Target, an Fe2OG dioxygenase domain-containing protein: MTTTTPSEKIASLAVVNYEKLASRDAAEVQKLVQASQTVGMFYLDLRGPRTQAIFEDVPTIFKTGHEFFTLPQQSEEKTQSLREGMERGYHVGKGFEYYEIARDEFQLGKWVLPATFEPQKERITRTIKTFNDAVQTVLTELCAAVDIKIPELSDDPTVPSDTALKLVYKPPIHDAGKVIHPWHTDFGLATLLWYDEVTTQLPIYDAKGAQTDAWETVPVIEGSVLINVADELAVKSGGRLHSTVHRVVAPPGAKRVRNGIIYLLRPYKA

Starting design, a 78-residue minibinder: MIDEKDYDPDIPGPLNSILRFEAGGLPGLEPSKISDENIDELYDDAKDLLEDKPDNPKVKKAYDRVKELREKVHKLNE

Predicted complex (target, then binder):
């Protein structure tokens, strides 16, 4: 099921099936590689037995997030989770709030969840594992395709990194089309994104490969997440993998809260 | 290529990426690839951030870099 705004162009992105990719289906691997070398962003269809729990876990985490994010700003849960100058913990951005869980600390048992989120610890654990496994599968195939090796393929949670699960909470907006996050590329190796409403746009490029002033909308596809190549991976590949320029806008009639979970696979620090 | 010590989590992604581009550039951020409207949007955001955090040296650096990039983009699109 997709949603779009009237009069907007719709991005035509590849849909890669995770189960086929995990079994190394040759056509699916080729589809992944081609998408990552051109647009740099694609859908990953997560429907299947290894990922079935995510389709109950993520909506439950969103519902729990609503309880957390609507607490008063001065509440103990929020103030104790505030970590200014760090990418970890609770943050207030421009027109949104988020809670960022450090994967390394969480997997080592050193991460303390706010009381509101604590009952969902097992769901959060499964979500981190599922998203990490999916992104690692993608990374393995892409690195093989461009003949590079990166230490992050070891998938060692004890090595410090800024890899994180980010829970994003965006209040209602009455100004349709307002840019919430200006255009950018992502830091790190790859980003996995699950939003419950269409918010992502890609620039439209002319025949010479330069950006125009026009944008196309990336719709939400049921059962799928978005994955994009990020800056560090593009650099390590010598530009053979493309780090996608994108932005976030308010869709028309965005009168309700918009929820997102973002998994950010980032380089090892050591 | 990427200088991690220029990273600041309080700086939006494209501004942070510009701070990191010194050693080799990043595809998609070359002046020939950016429209006038998109660089003007980035410049306006950098100005707003600088007004909000005038004493943050990384914000000032990002603003100066975006201003320089904007001049190059406009010149290429004349």
């Amino acid at each position: 099921m997709t949603t779009t705004t009237p009069s907007e162009k719709i991005a035509s992105l590849a849909v890669v099936n995770y189960e086929k990719l995990a079994s190394r289906d040759a056509a699916e691997v080729q589809k992944l590689v081609q998408a990552s070398q051109t647009v740099g962003m694609f859908y990953l269809d997560l429907r299947g037995p290894r990922t079935q729990a995510i389709f109950e876990d993520v909506p439950t985490i969103f519902k729990t997030g609503h309880e957390f994010f609507t607490l008063p700003q001065q509440s103990e849960e929020k103030t104790q989770s505030l970590r200014e100058g760090m990418e970890r913990g609770y943050h207030v951005g421009k027109g949104f709030e988020y809670y960022e869980i450090a994967r390394d600390e969480f997997q080592l048992g050193k991460w303390v969840l706010p009381a509101t989120f604590e009952p969902q610890k097992e769901r959060i654990t499964r979500t981190i594992k599922t998203f990490n496994d999916a992104v690692q599968t993608v990374l393995t195939e892409l690195c093989a395709a461009v003949d590079i090796k990166i230490p992050e393929l070891s998938d060692d949670p004890t090595v410090p990194s800024d890899t994180a699960l980010k829970l994003v909470y965006k209040p209602p907006i009455h100004d349709a089309g307002k840019v919430i996050h200006p255009w950018h590329t992502d830091f790190g190796l790859a980003t996995l994104l699950w939003y419950d409403e269409v918010t992502t746009q890609l620039p439209i490029y002319d025949a010479k490969g330069a950006q125009t002033d026009a944008w196309e909308t990336v719709p939400v596809i049921e059962g799928s997440v978005l994955i994009n190549v990020a800056d560090e991976l593009a650099v390590k590949s010598g530009g053979r993998l493309h780090s996608t320029v994108h932005r976030v806008v308010a869709p028309p009639g965005a009168k309700r809260v918009r929820n997102g979970i973002i998994y950010l696979l980032r380089p090892y620090k050591a | 290529m990427i200088d991690e010590k220029d990273y600041d989590p309080d700086i939006p992604g494209p501004l942070n990426s510009i701070l990191r581009f010194e050693a080799g550039g990043l595809p998609g951020l070359e002046p020939s690839k950016i429209s006038d409207e998109n660089i003007d949007e980035l410049y306006d955001d950098a100005k707003d951030l600088l007004e909000d955090k005038p004493d943050n040296p990384k914000v000032k650096k990002a603003y100066d870099r975006v201003k320089e990039l904007r001049e190059k983009v406009h010149k290429l699109n004349e």

The site is mostly loops. Binder P14, L29, I34, N38 and L42 gather around target W183, while binder K33 and S35 lie along the target loop bearing Q211 and D213. Binder S17 and R20 reach D231 on a target helix, and binder Y7 and P9 meet target E87. The structures are modeled, so read every effect on binding as a prediction, not a measurement. Each mutant is built on the baseline, the best design so far, and compared with it.

S35->R replaces a binder loop serine that rests against target Q211 and hydrogen-bonds to D213. Following this mutation, the binder is predicted to bind far less tightly. It can no longer be placed reliably on the target. Arginine could in principle pair with D213, but is probably too long to stand in for serine.

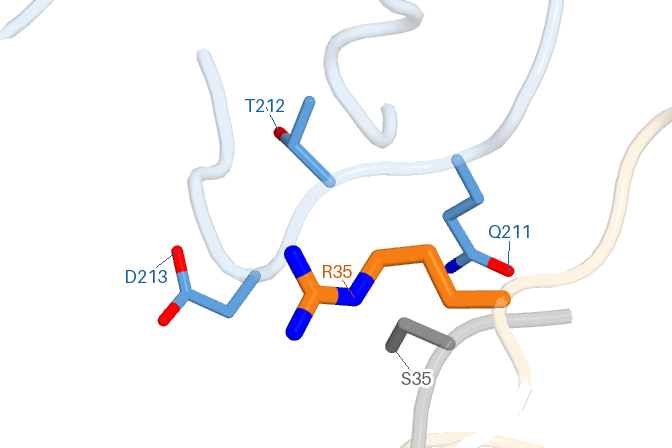
S35->R beside target Q211, T212 and D213, with the old side chain gray, the new one orange and target residues blue. The close-ups each come from a single predicted structure, whose polar contacts are dashed; a bond that most other predictions lack is treated as absent in the text.

I34->Y/S35->H changes the same serine and its neighbor, which leans on target W183. If you make this pair, predicted binding drops sharply, and no dependable bound arrangement emerges. Two rings may crowd this stretch of loop, though neither can be blamed individually.

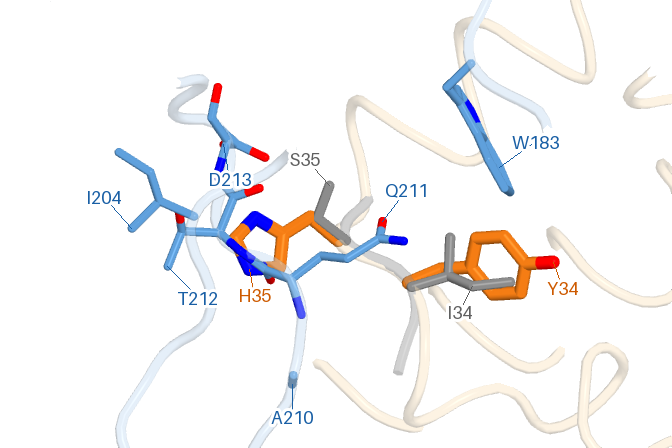
I34->Y/S35->H laid onto the earlier pose, near target W183, Q211 and D213.

I34->K/E41->K swaps that isoleucine at target W183 along with a second-helix glutamate that only grazes target V179, P182 and W183. The pair greatly weakens computed binding and leaves the binder's placement uncertain. Lysine is probably a poor substitute for a branched hydrophobe, and the charge reversal at 41 may carry its own cost.

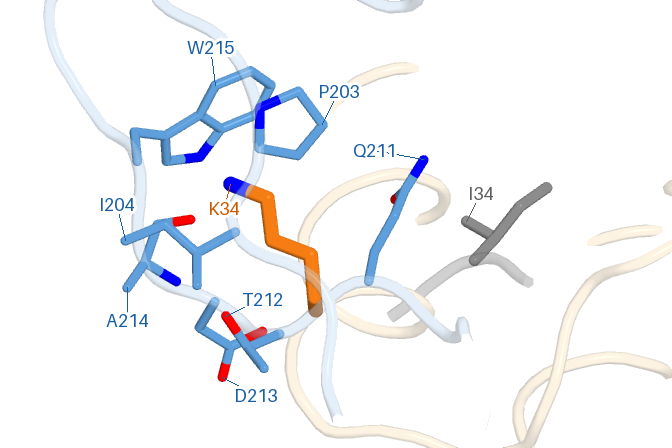
I34->K laid onto the earlier pose, near target I204, Q211 and W215.

Y7->E removes a binder loop tyrosine that lies against target E87 and hydrogen-bonds to it. Following this change, the binder is expected to bind about as tightly as the baseline, which remains the starting design. Binder E7 finds no lasting partner, the pose shifts, and binder I2 leaves target D231 and E232. The tyrosine's contacts appear dispensable.

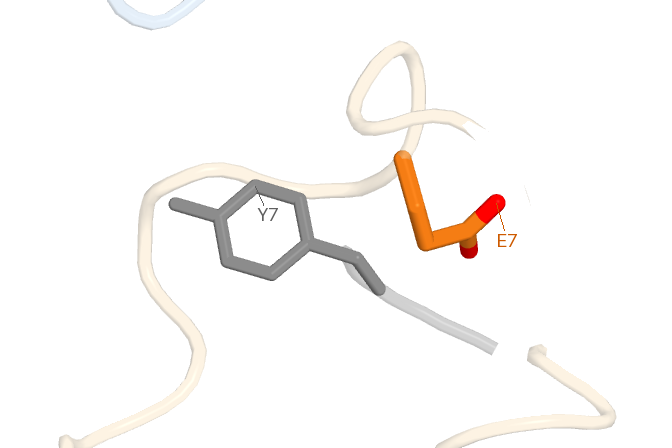
Y7->E, with the old binder laid onto the new pose and no target residue near enough to draw.

E4->F/G28->F alters two binder loop positions: E4 has no consistent contact, and G28 brushes target Q211 and V245. If you make both, modeled binding stays about level, and the pair is not kept. F4 meets target F187, E232 and P267, and F28 meets target W183, T185 and V245. However, binder I2 loses target D231 and binder L29 loses target W183, so gains and losses may cancel.

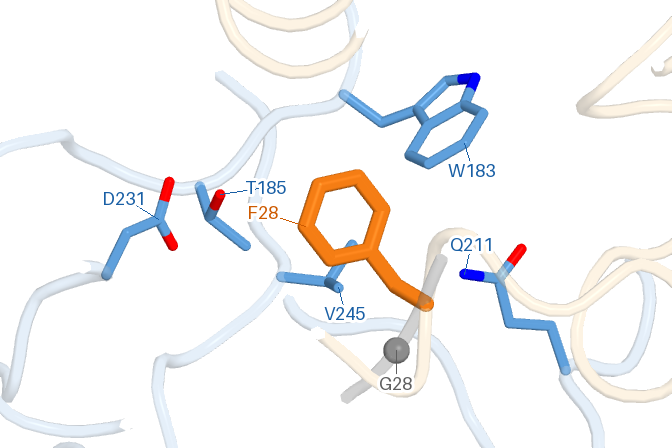
G28->F among target W183, T185, Q211, D231 and V245.

S17->H/I34->W enlarges a first-helix serine that hydrogen-bonds to target T185 and D231, and the isoleucine at target W183. Together they severely weaken predicted binding, with no trustworthy complex to inspect. Crowding is plausible at either position. Tyrosine, lysine and tryptophan at 34 all accompany large losses, which suggests isoleucine fits closely, but each comes with another mutation.

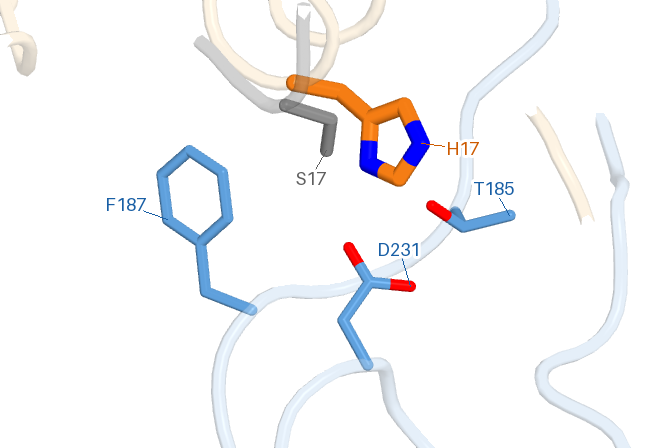
S17->H beside target T185, F187 and D231.

D45->Y replaces a second-helix aspartate that only just reaches target P182. Following this mutation, the binder is predicted to bind more tightly, and the mutant becomes the baseline. Y45 settles against P182, and the favorable pairing of an aromatic ring with proline is a likely reason. Elsewhere, binder P14 gains target H181, binder K33 gains target A210, and binder N38 hydrogen-bonds to the target T212 backbone, although binder I2 loses target E232.

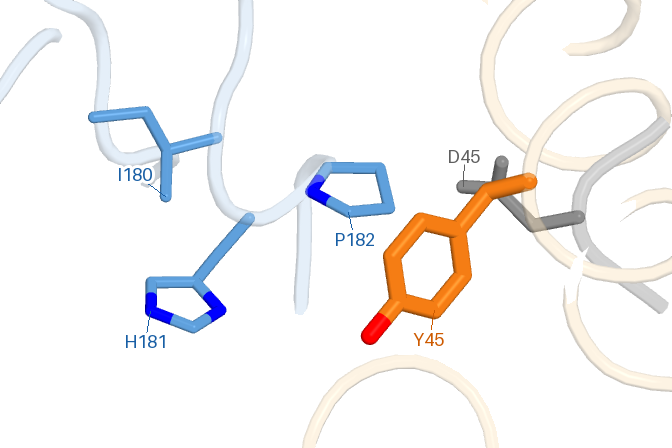
D45->Y beside target I180, H181 and P182.

S17->E/N38->S changes two polar binder residues. S17 now hydrogen-bonds to the side chain and backbone of target T185, while N38 bonds to target W183, Q211, T212 and W215. If you make these mutations, expected binding goes down. E17 keeps the bond to the T185 backbone but brings negative charge near target D231, and the shorter S38 loses T212 and W215. Either could explain the decline, which a new salt bridge from binder E4 to target K269 does not prevent.

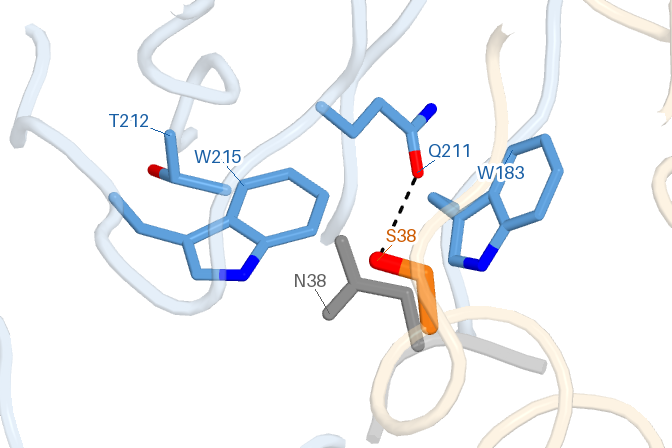
N38->S among target W183, Q211, T212 and W215.

M1->W/E41->R alters the binder's first residue, which has no regular partner, and E41, which now contacts target V179 and P182, hydrogen-bonds to the W183 backbone and forms a salt bridge with R247. This combination greatly weakens modeled binding, and the binder finds no convincing position. Turning a salt bridge into a meeting of two arginines is the likeliest cause, though the tryptophan may contribute.

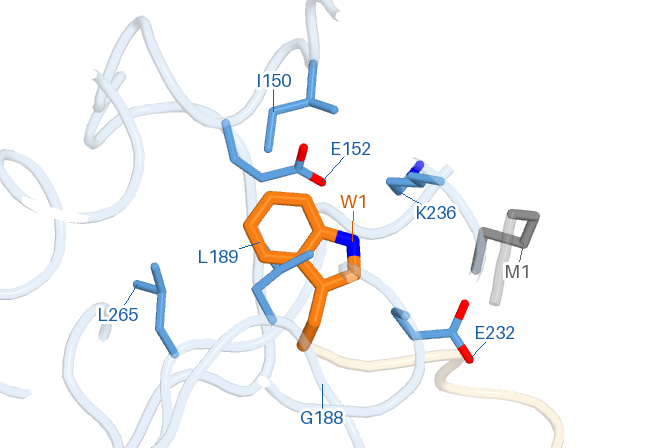
M1->W laid onto the earlier pose, near target residues including L189, E232 and K236.

E41->D/L42->D shortens that same glutamate and replaces a binder leucine lying against target P182 and W183. Following these changes, the binder is predicted to hold the target far more weakly, with no reliable bound geometry. D41 may fall short of target R247, and D42 would press a charge against largely nonpolar rings.

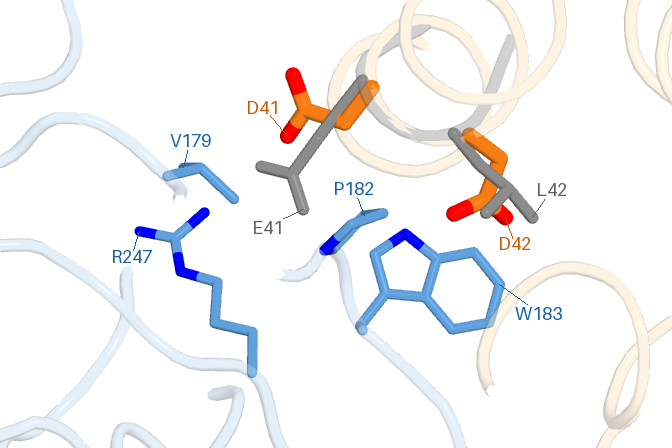
E41->D/L42->D laid onto the earlier pose, with target V179, P182, W183 and R247.

S32->D/K33->A falls in the binder loop, where S32 skims target A210, and K33 contacts A210 and shares a backbone hydrogen bond with target Q211. If you make this pair, computed binding hardly moves, and the baseline stands. D32 remains peripheral, while A33 loses A210 but keeps the backbone bond. That bond needs no particular side chain, which probably explains the tolerance.

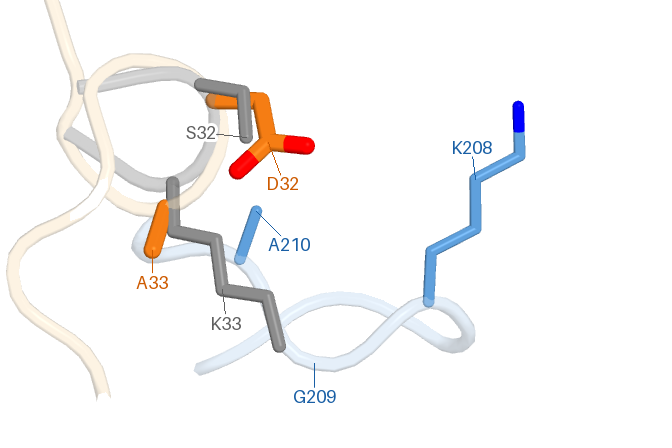
S32->D/K33->A beside target K208, G209 and A210.

F21->M/L42->V replaces a first-helix phenylalanine with no persistent target contact and the leucine at target P182 and W183. The pair improves predicted binding and is carried forward. V42 keeps both contacts, and M21 still has no settled partner. Binder I18 now reaches target W183, and binder P27 reaches target V235 and G239. Smaller side chains may let the binder seat differently, but the mutated residues' own contacts do not explain the gain.

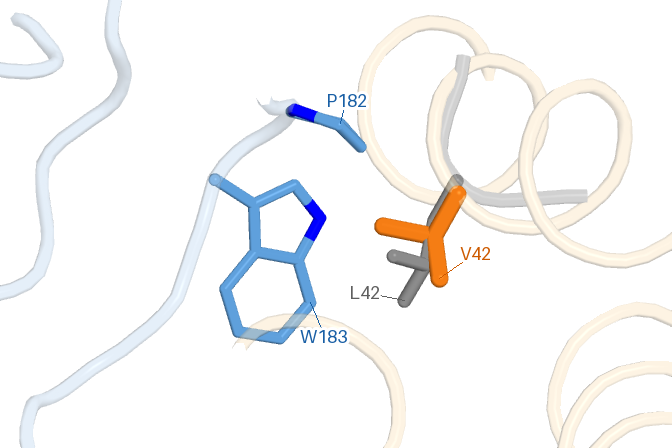
L42->V beside target P182 and W183.

G24->Y/D36->K changes one position in each of the binder's first two helices, neither in sustained contact with the target. Following these mutations, the binder is expected to bind more tightly, and both join the baseline. Y24 lies across target D231, E232 and V235 and hydrogen-bonds to E232, while K36 only grazes target D213. Binder M21 gains target W183, though binder P27 gives up its recent contacts. The tyrosine looks like the larger contributor, but a positive charge near D213 could also help, and the two effects are not separated.

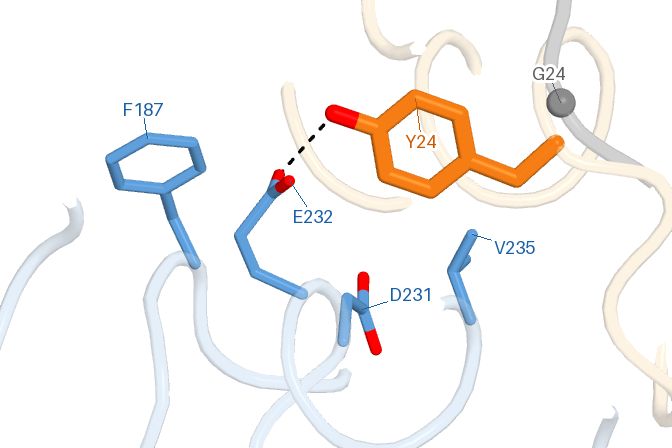
G24->Y beside target F187, D231, E232 and V235.

S35->Q/E37->Y replaces the serine that hydrogen-bonds to target Q211 and D213, and a binder glutamate close to the like-charged D213. If you make both, predicted binding stays roughly where it is, and neither is kept. Q35 retains the backbone bond to Q211 and lies along target Q211 to D213, but loses the bond to D213. Y37 merely brushes the target's M1. Relief of repulsion may offset lost hydrogen bonding, and position 35 evidently can accept something larger than serine.

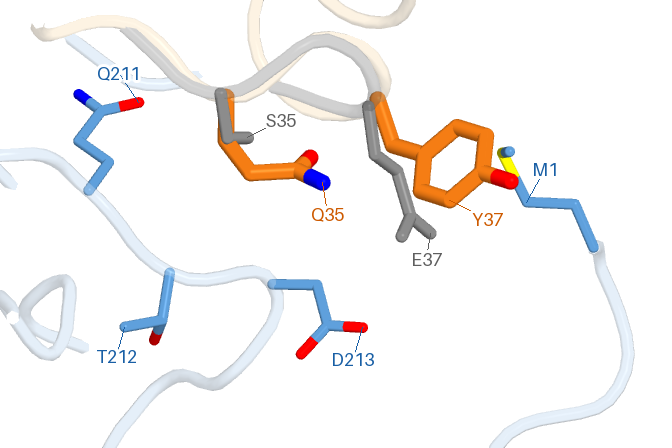
S35->Q/E37->Y with target M1, Q211, T212 and D213.

R20->D reverses the charge of a first-helix arginine that forms a salt bridge with target D231, rests on F187 and hydrogen-bonds to the T185 backbone. This mutation sharply weakens modeled binding. D20 sits near the like-charged D231 with none of those interactions, and binder Y24 loses its packing against target D231 and E232. Repulsion in place of attraction is the probable cause, compounded by the shorter reach.

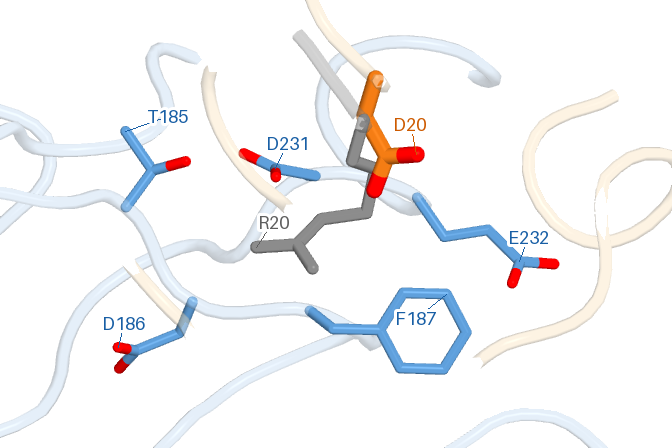
R20->D among target T185, D186, F187, D231 and E232.

The best design overall carries F21->M/G24->Y/D36->K/L42->V/D45->Y. It is predicted to bind far better than the starting design, with a confidently modeled interface.

Final sequence: MIDEKDYDPDIPGPLNSILRMEAYGLPGLEPSKISKENIDEVYDYAKDLLEDKPDNPKVKKAYDRVKELREKVHKLNE

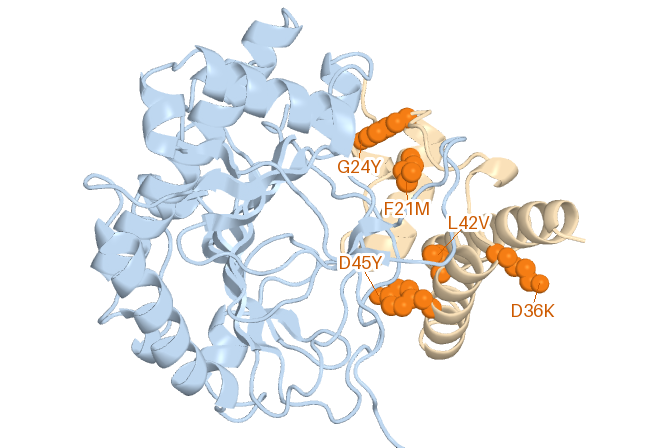
The whole final complex, with the target pale blue, the binder pale orange and side chains that differ from the start as orange spheres.

The predictions favor a binder that surrounds target P182 and W183 with nonpolar side chains, here P14, I18, M21, L29, I34 and V42, and adds tyrosine at 45 against the proline. Two salt bridges flank this patch, from binder R20 to target D231 and from binder E41 to target R247. Compact polar residues at binder 17, 35 and 38 supply hydrogen bonds to target T185 and the stretch from Q211 to W215. Tyrosine at binder 24, covering the target helix, is favored together with lysine at 36. Of these preferences, those at 20, 35 and 45 have support from single mutations, and the rest are inferred from pairs or contacts.

Binder positions 4, 7, 28, 32 and 33 tolerate the substitutions tried without a net predicted gain, as does glutamine at 35 paired with tyrosine at 37. The models argue against acidic side chains facing target D231, positive charge at binder 41, aspartate at 42, arginine at 35, and aromatic or charged replacements for binder I34.